# Shaping a nanobody against FlbT

The target is FlbT, a bacterial repressor of flagellar biosynthesis.

Target sequence: MPLKLTLKPDEKVLIGTAVITNAGQKCEIIIQNTVPVVREKDIITAENADTIVKKIYHVILNMYVEPKNEPEYHEVYFKLVKELFNACPDQVVLAMIMEVSQKILEGNHYQALKKCKKLLNFEAELLANVPG

Starting nanobody: QVQLVESGGGLVQAGGSLRLSCAASGITSDDHIMGWYRQAPGKERELVAGITSSGSFRYYADSVKGRFTISRDNAKNTVYLQMNSLKPEDTAVYYCAALEFGPRLKMYWGQGTQVTVSS

Backbone model:
Amino acid sequence: MPLKLTLKPDEKVLIGTAVITNAGQKCEIIIQNTVPVVREKDIITAENADTIVKKIYHVILNMYVEPKNEPEYHEVYFKLVKELFNACPDQVVLAMIMEVSQKILEGNHYQALKKCKKLLNFEAELLANVPG
Amino acid sequence: QVQLVESGGGLVQAGGSLRLSCAASGITSDDHIMGWYRQAPGKERELVAGITSSGSFRYYADSVKGRFTISRDNAKNTVYLQMNSLKPEDTAVYYCAALEFGPRLKMYWGQGTQVTVSS
């Protein structure tokens, strides 16, 4: 199914492995074939991944946009998940990691990213409540 | 080779109890999580409860919290799901699952055991 995207001025979108920036006015584009697509609001770069969960999200993003290299990211995913669980041994984290991991193994990396967003929100709330 | 074998399913009246067992063999890594999923007809498989390899951390879905208890006996490599105060909406095929972390992420599934709760 073709996918229609509306892009604001200067908005970024990741299409396949390419990062596209709308350099002009608000526009619409149509992607005619099936390819990974990630909107600007859902992009976390390696440079900006400054928390454990942001790094996990970035790794899953790489799995999604580079399907031929997806297995190569599993070891990094494991190391980050282990680090997260050691830092935050919480039942909510346990459940979210099981759900994210299930989606990765099903090959549904888009849904893995969506579920990992819930973990990002959980982490952000924890960090906002930590004194000092 | 990892094998997960569920037992303990069956037919029970609402308000009753069942205890599911999952005998695991072939899991050699301490870096794993085990859990119970369930799938009702026409619905997606959902995580019901999870437990770490040490048993120190446990998860329950909101729909079963306070009624279901997950536990493990590491000497027997067996994970249990005690299901109390069963409701018709708990009717599903229950699957044991193991998520093993490592250089390759792996997930293993049992064959499933039917739980039917009659009103």
């Amino acid at each position: 199914m073709p996918l229609k995207l509306t892009l604001k001025p200067d908005e970024k979108v990741l299409i396949g492995t390419a990062v596209i920036t709308n350099a002009g006015q608000k526009c619409e584009i149509i992607i005619q074939n099936t390819v990974p697509v990630v909107r600007e609001k859902d992009i976390i770069t390696a440079e900006n991944a400054d928390t454990i969960v942001k790094k996990i999200y970035h790794v899953i993003l790489n799995m999604y946009v580079e399907p031929k290299n997806e297995p190569e990211y599993h070891e990094v995913y494991f190391k980050l998940v282990k680090e997260l669980f050691n830092a935050c041994p919480d039942q909510v984290v346990l459940a979210m990691i099981m759900e994210v991991s299930q989606k990765i193994l099903e090959g549904n990396h888009y849904q893995a990213l969506k579920k990992c967003k819930k973990l990002l929100n959980f982490e952000a709330e924890l960090l906002a409540n930590v004194p000092g | 080779q990892v094998q997960l074998v569920e037992s303990g399913g069956g037919l029970v009246q609402a308000g009753g109890s069942l205890r599911l067992s999952c005998a695991a063999s072939g899991i050699t890594s301490d870096d794993h999580i085990m859990g119970w999923y369930r799938q009702a007809p026409g619905k997606e498989r959902e995580l019901v409860a999870g437990i770490t390899s040490s048993g120190s951390f446990r998860y329950y879905a909101d729909s079963v919290k306070g009624r279901f208890t997950i536990s493990r006996d590491n000497a027997k490599n067996t994970v249990y799901l005690q299901m109390n105060s069963l409701k018709p909406e708990d009717t599903a095929v229950y699957y044991c699952a193991a998520l093993e972390f490592g250089p390759r992420l792996k997930m293993y599934w049992g064959q499933g055991t039917q739980v039917t709760v009659s009103s």

The nanobody sits against a largely helical face of FlbT. Its CDR3 covers the target's H74, Y77, F78 and V81 and reaches across to I97, S101, I104 and L105. In CDR1, I33 rests on the target's L94 and M98, while D31 forms a salt bridge with its K82. CDR2 meets the target's P89, Q91 and A95, and framework residues Y37 and L47 close around the target's M98.

All structures and binding outcomes here are predictions, with no measured affinities behind them. Each candidate is built on the best design so far, called the parent, and compared with it. Residues are numbered straight along each chain, without an antibody scheme.

## CDR2 and the central helix

The first candidate is G50Y, at a CDR2 glycine that only grazes the target's L94 and M98. On a quick pass, it seems to hurt predicted binding badly. No reliable complex emerges, perhaps because a rigid aromatic ring cannot fit in the space above the glycine.

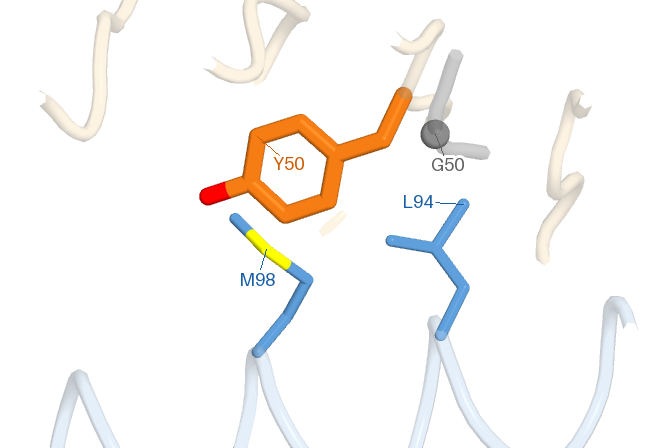
G50Y near the target's L94 and M98, with the old side chain in gray, the new one in orange and target residues in blue. Only one of the repeated predictions is pictured each time, with dashes for its possible hydrogen bonds; the description keeps to bonds found in a majority of the models.

Y59R replaces a CDR2 tyrosine that lies against the target's Q91 and A95. Our model estimates that it greatly diminishes binding. Again the nanobody has no dependable placement. A flexible, charged arginine is probably a poor substitute for a flat ring on this uncharged patch.

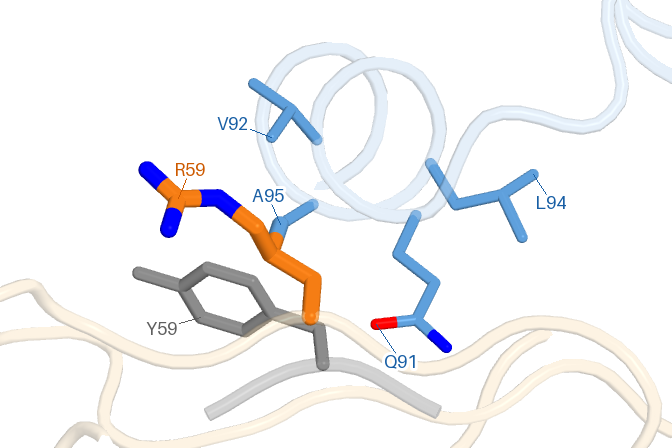
Y59R beside the target's Q91, V92, L94 and A95.

## CDR3, CDR1 and the helical face

L105I alters a CDR3 leucine that contacts the target's H74, Y77, S101, I104 and L105, with a backbone hydrogen bond to H74. Against the parent, it likely ties on predicted binding. The isoleucine keeps only the target's Y77 and L105, but new contacts elsewhere, including binder L99 with target I97, may compensate. The starting design remains the parent.

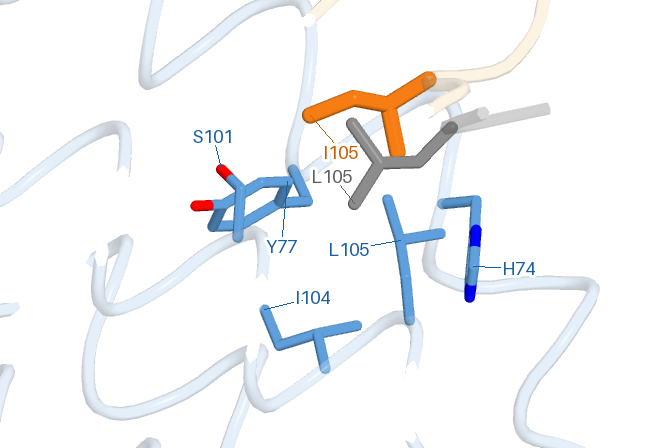
L105I among the target's H74, Y77, S101, I104 and L105.

I33L reshapes the CDR1 side chain resting on the target's L94 and M98. Put simply, it is expected to make the nanobody stick more tightly. Leucine keeps both contacts and adds the target's I97, while binder Y59 picks up L94, though CDR3 gives up some packing. Branching farther from the backbone plausibly lets leucine settle better into this hydrophobic patch. I33L is carried forward.

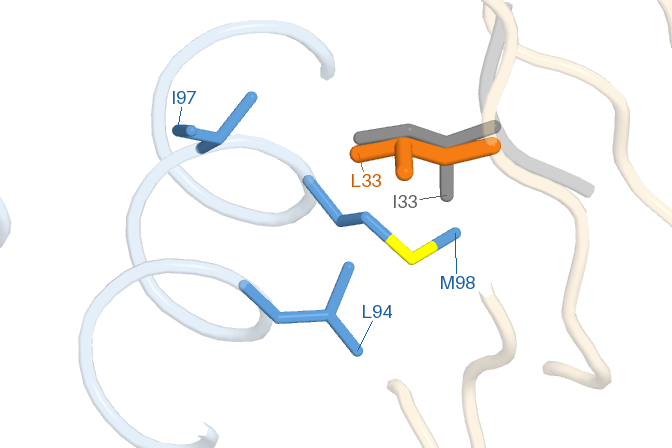
I33L against the target's L94, I97 and M98.

L99D+L105F changes two CDR3 leucines: L99 touches the target's S101, and L105 touches its Y77, S101 and L105. The modeling suggests that the pair loosens binding severely. It yields no trustworthy pose. Burying an aspartate could be costly, and phenylalanine could crowd its site, but this candidate cannot separate the two effects.

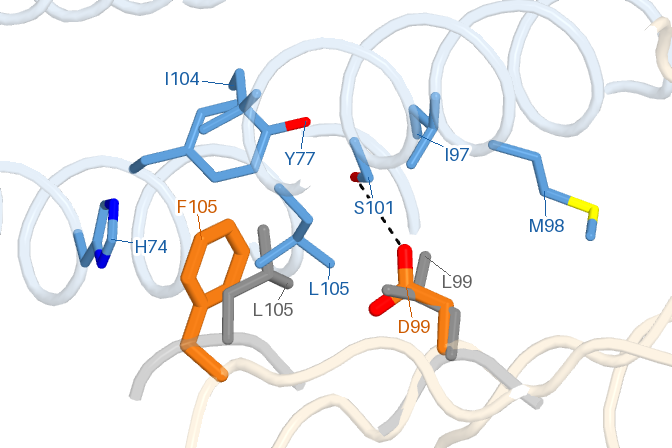
L99D+L105F with the target's H74, Y77, I97, M98, S101, I104 and L105.

## Loop positions around F78, F85 and L94

The next change is I51R, at a CDR2 residue that hardly reaches the target's L94. The predicted outcome is a steep decline in binding. Arginine makes no more contact than isoleucine did, and the target's F85 trades binder F57 for L33. This position usually faces a nanobody's core, so a long, charged side chain may disturb the loop from beneath.

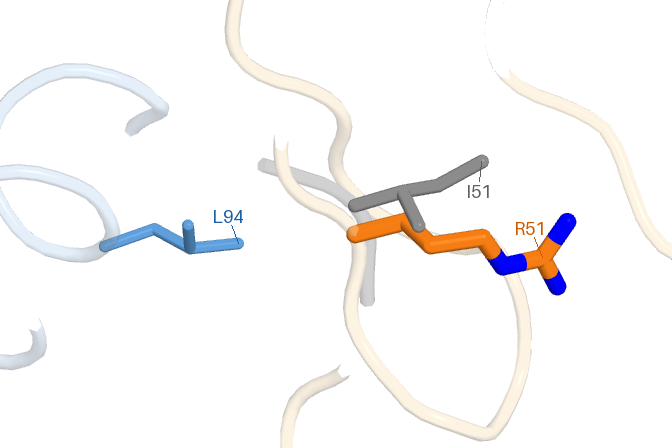
I51R near the target's L94.

G102H adds a side chain to a CDR3 glycine that just brushes the target's F78. At a glance, it seems neutral for predicted binding. Histidine lies against F78 and hydrogen bonds to the target's E75, while binder L47 and M107 each lose a contact. The gains and losses may cancel, and the parent keeps its glycine.

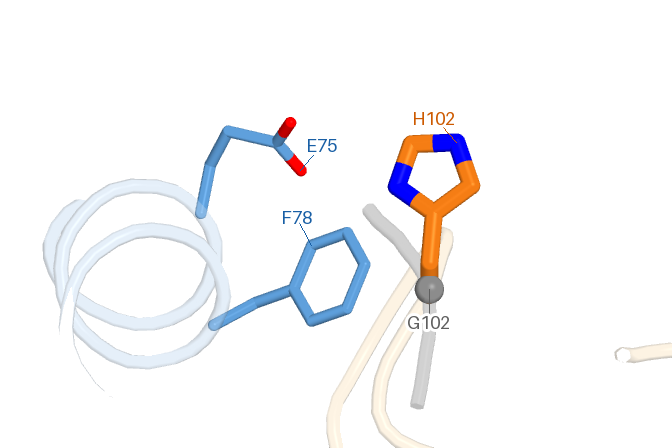
G102H beside the target's E75 and F78.

I51W returns to the isoleucine that skims the target's L94. Our model estimates that it diminishes binding. Tryptophan adds no real contact of its own, and binder T52 and F57 both come off the target's F85 as L33 meets it. Since arginine also displaces F57, a bulky residue here may push CDR2 out of position, whether charged or not.

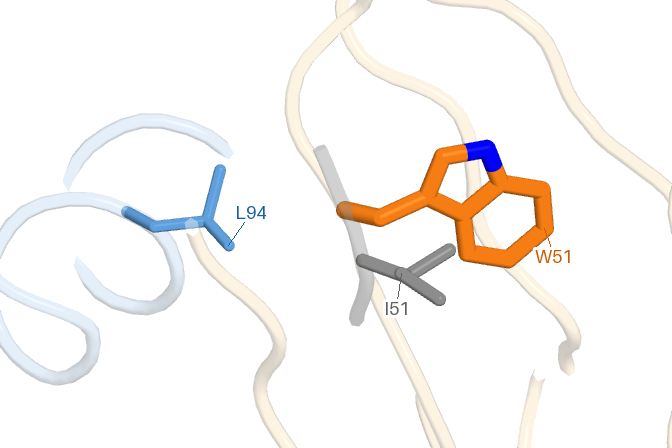
I51W near the target's L94.

F57I changes the CDR2 phenylalanine lying on the target's F85 and P89. Against the parent, it likely wins on predicted binding. Isoleucine holds both contacts and adds the target's Q91 and L94. A compact, branched side chain seems to nestle between the target's loop and helices better than a broad ring does. The parent now carries I33L+F57I.

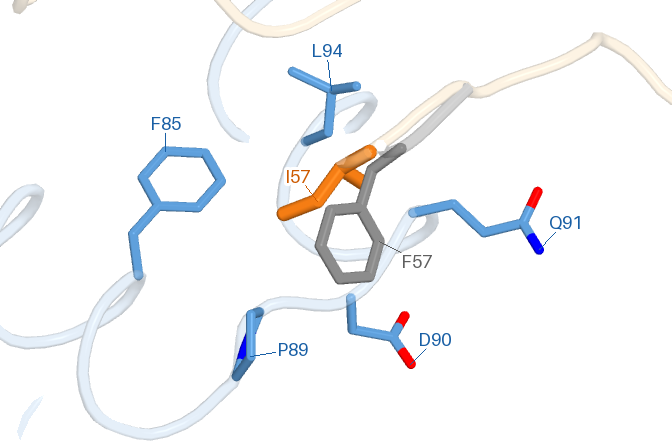
F57I among the target's F85, P89, D90, Q91 and L94.

## Around the target's F78, M98 and L105

M34L+F101L pairs a CDR1 methionine that scarcely meets the target's M98 with a CDR3 phenylalanine set against its F78, V81 and I97. In short, the nanobody is expected to stick about as before. Binder L34 stays on the margin, and L101 keeps only F78. The contacts do not explain why that loss costs so little, and neither change is kept.

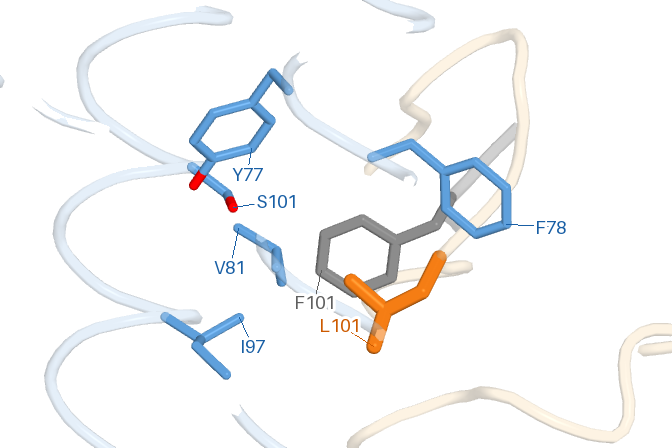
The F101L change with the target's Y77, F78, V81, I97 and S101.

K106S shortens a CDR3 lysine that has only glancing contact with the target's L105. The modeled complex suggests essentially unchanged binding. Serine is just as peripheral, and binder Y59 lets go of the target's Q91. The lysine probably contributes little, but it stays in the parent.

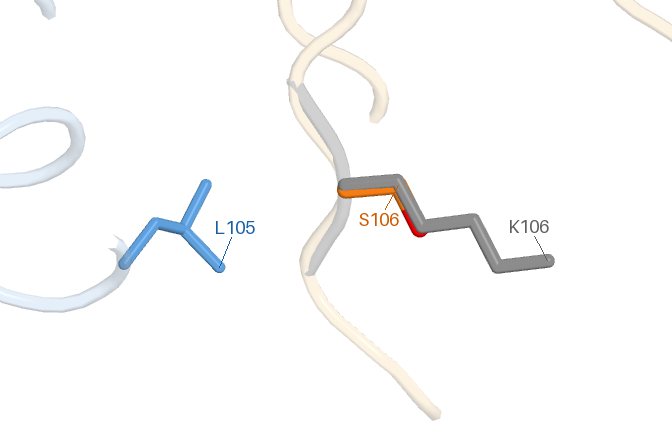
K106S near the target's L105.

Another change, G35D, falls on a CDR1 glycine just within reach of the target's M98. The computed outcome is a sharp drop in binding. No convincing complex forms. Aspartate would bring both bulk and charge next to a hydrophobic methionine, probably with little access to water.

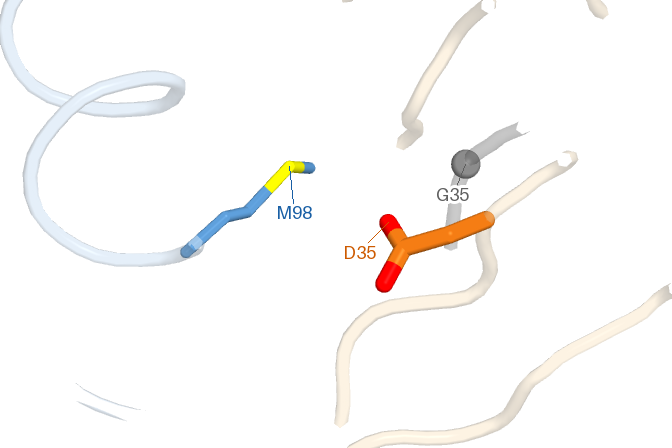
G35D near the target's M98.

F101L now comes alone, replacing the ring that contacts the target's F78, V81 and I97. On a quick look, predicted binding seems unaffected. Leucine again keeps only F78, which binder P103 now touches as well. Covering F78 may matter more than reaching V81 and I97. The parent is unchanged.

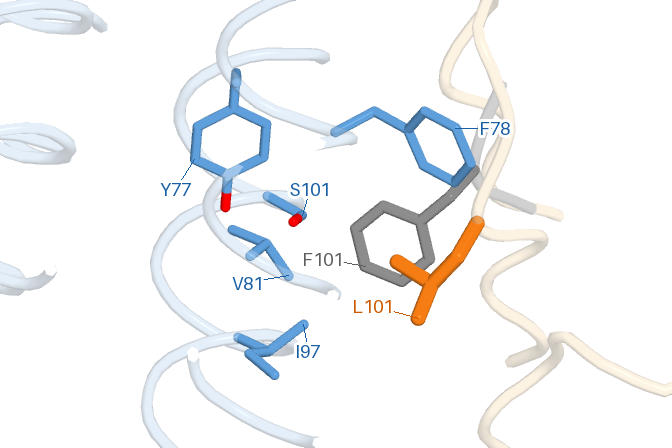
F101L with the target's Y77, F78, V81, I97 and S101.

G50L revisits the glycine that grazes the target's L94 and M98. Our model estimates that binding stays about the same. Leucine fits against the target's L94, A95 and M98, and other contacts appear nearby, but binder L47 loses M98. The space apparently admits a flexible aliphatic group more readily than tyrosine, though filling it brings no clear benefit. Glycine stays.

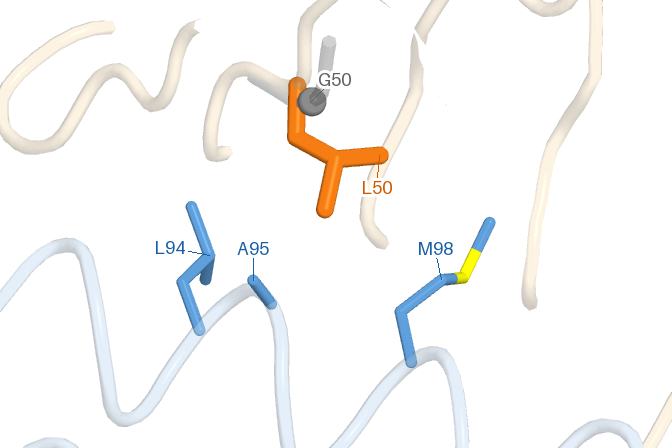
G50L against the target's L94, A95 and M98.

F101I tries another substitute for the phenylalanine on the target's F78, V81 and I97. Against the parent, it is a likely tie in predicted binding. Like leucine, isoleucine keeps only F78, with binder P103 joining it there. The site seems to tolerate several hydrophobic shapes, and the parent retains phenylalanine.

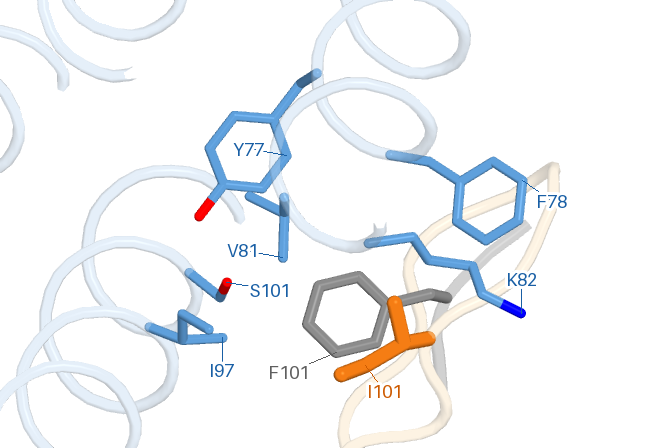
F101I with the target's Y77, F78, V81, K82, I97 and S101.

## The two ends of the interface

G102S+L105I changes two CDR3 residues. The glycine lightly touches the target's H74, E75 and F78, while the leucine contacts its H74, Y77, S101, I104 and L105. Simply put, the pair is predicted to make the nanobody stick more tightly.

Serine hydrogen bonds to the target's E75 and rests on F78. Isoleucine preserves the leucine's contacts, including the backbone hydrogen bond to H74. Binder D31 loses its salt bridge to K82, and I57 leaves Q91. A small polar anchor may help seat CDR3, but serine is never tested alone, and histidine made the same bond without a gain. L105I alone tied on an earlier parent, so the credit belongs to the pair, and both changes are carried forward.

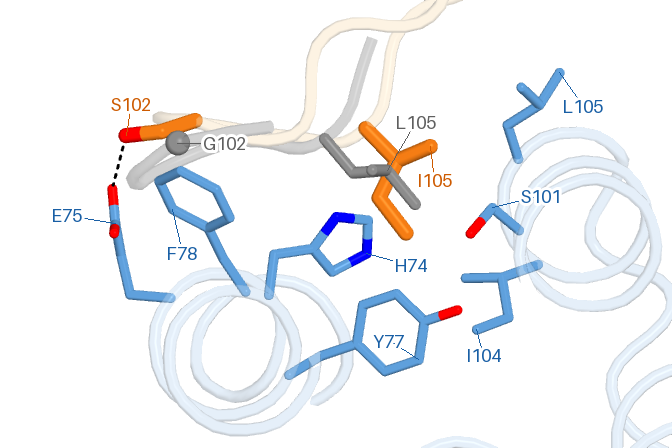
G102S+L105I with the target's H74, E75, Y77, F78, S101, I104 and L105.

I57F+S102G restores two starting residues. Binder I57 currently contacts the target's F85, P89, D90 and L94, while S102 bonds to its E75 and touches F78. The modeled complex suggests much looser binding than the parent's. Phenylalanine reaches only F85 and P89, and glycine loses the E75 bond. The salt bridge from binder D31 to target K82 returns but does not make up the difference. Weakening both ends of the interface probably explains the drop, though each change's share is unknown. The parent stands.

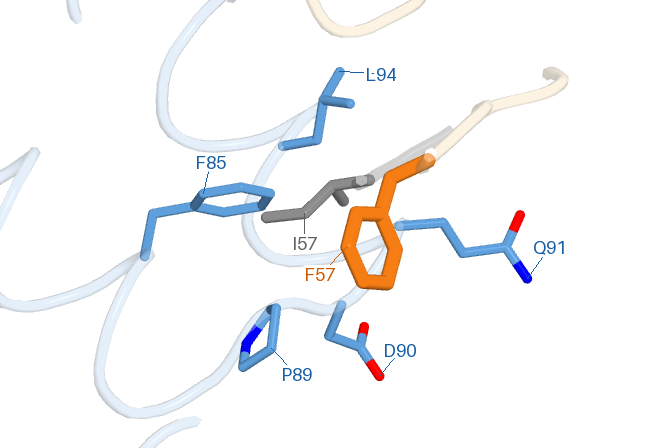
The I57F change beside the target's F85, P89, D90, Q91 and L94.

## What FlbT wants from a binder

The best design carries I33L+F57I+G102S+L105I. Its interface is modeled with confidence, and its predicted binding is far better than that of the starting nanobody.

Final sequence: QVQLVESGGGLVQAGGSLRLSCAASGITSDDHLMGWYRQAPGKERELVAGITSSGSIRYYADSVKGRFTISRDNAKNTVYLQMNSLKPEDTAVYYCAALEFSPRIKMYWGQGTQVTVSS

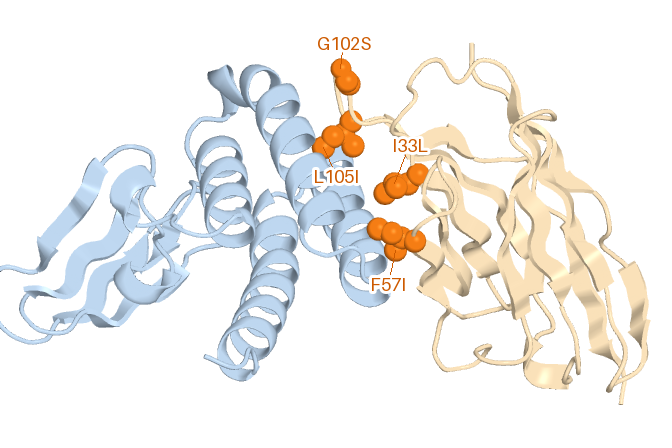
The final complex, with the target in pale blue, the binder in pale orange and side chains that differ from the start as orange spheres.

The predictions favor well-fitted hydrophobic side chains along the target's F85, L94, A95 and M98. On the binder, that means leucine at 33, isoleucine at 57 by the P89 loop, and tyrosine retained at 59. Binder Y37, L47, L99 and M107 complete the cover over the target's M98, S101, Q102 and L105, with Y37 hydrogen bonding to Q102.

In CDR3, the predictions favor a hydrophobic residue at 101 against the target's F78, where phenylalanine, leucine and isoleucine fare alike. They also favor serine at 102, bonded to the target's E75, together with isoleucine at 105, whose backbone bonds to the target's H74. Binder position 106 looks tolerant, and the salt bridge to the target's K82 appears dispensable.

The changes the predictions disfavor are aspartate at binder position 35, tyrosine at 50, arginine or tryptophan at 51, arginine at 59, and the pairing of L99D with L105F. Near this hydrophobic face, added charge and oversized side chains are the main things to avoid.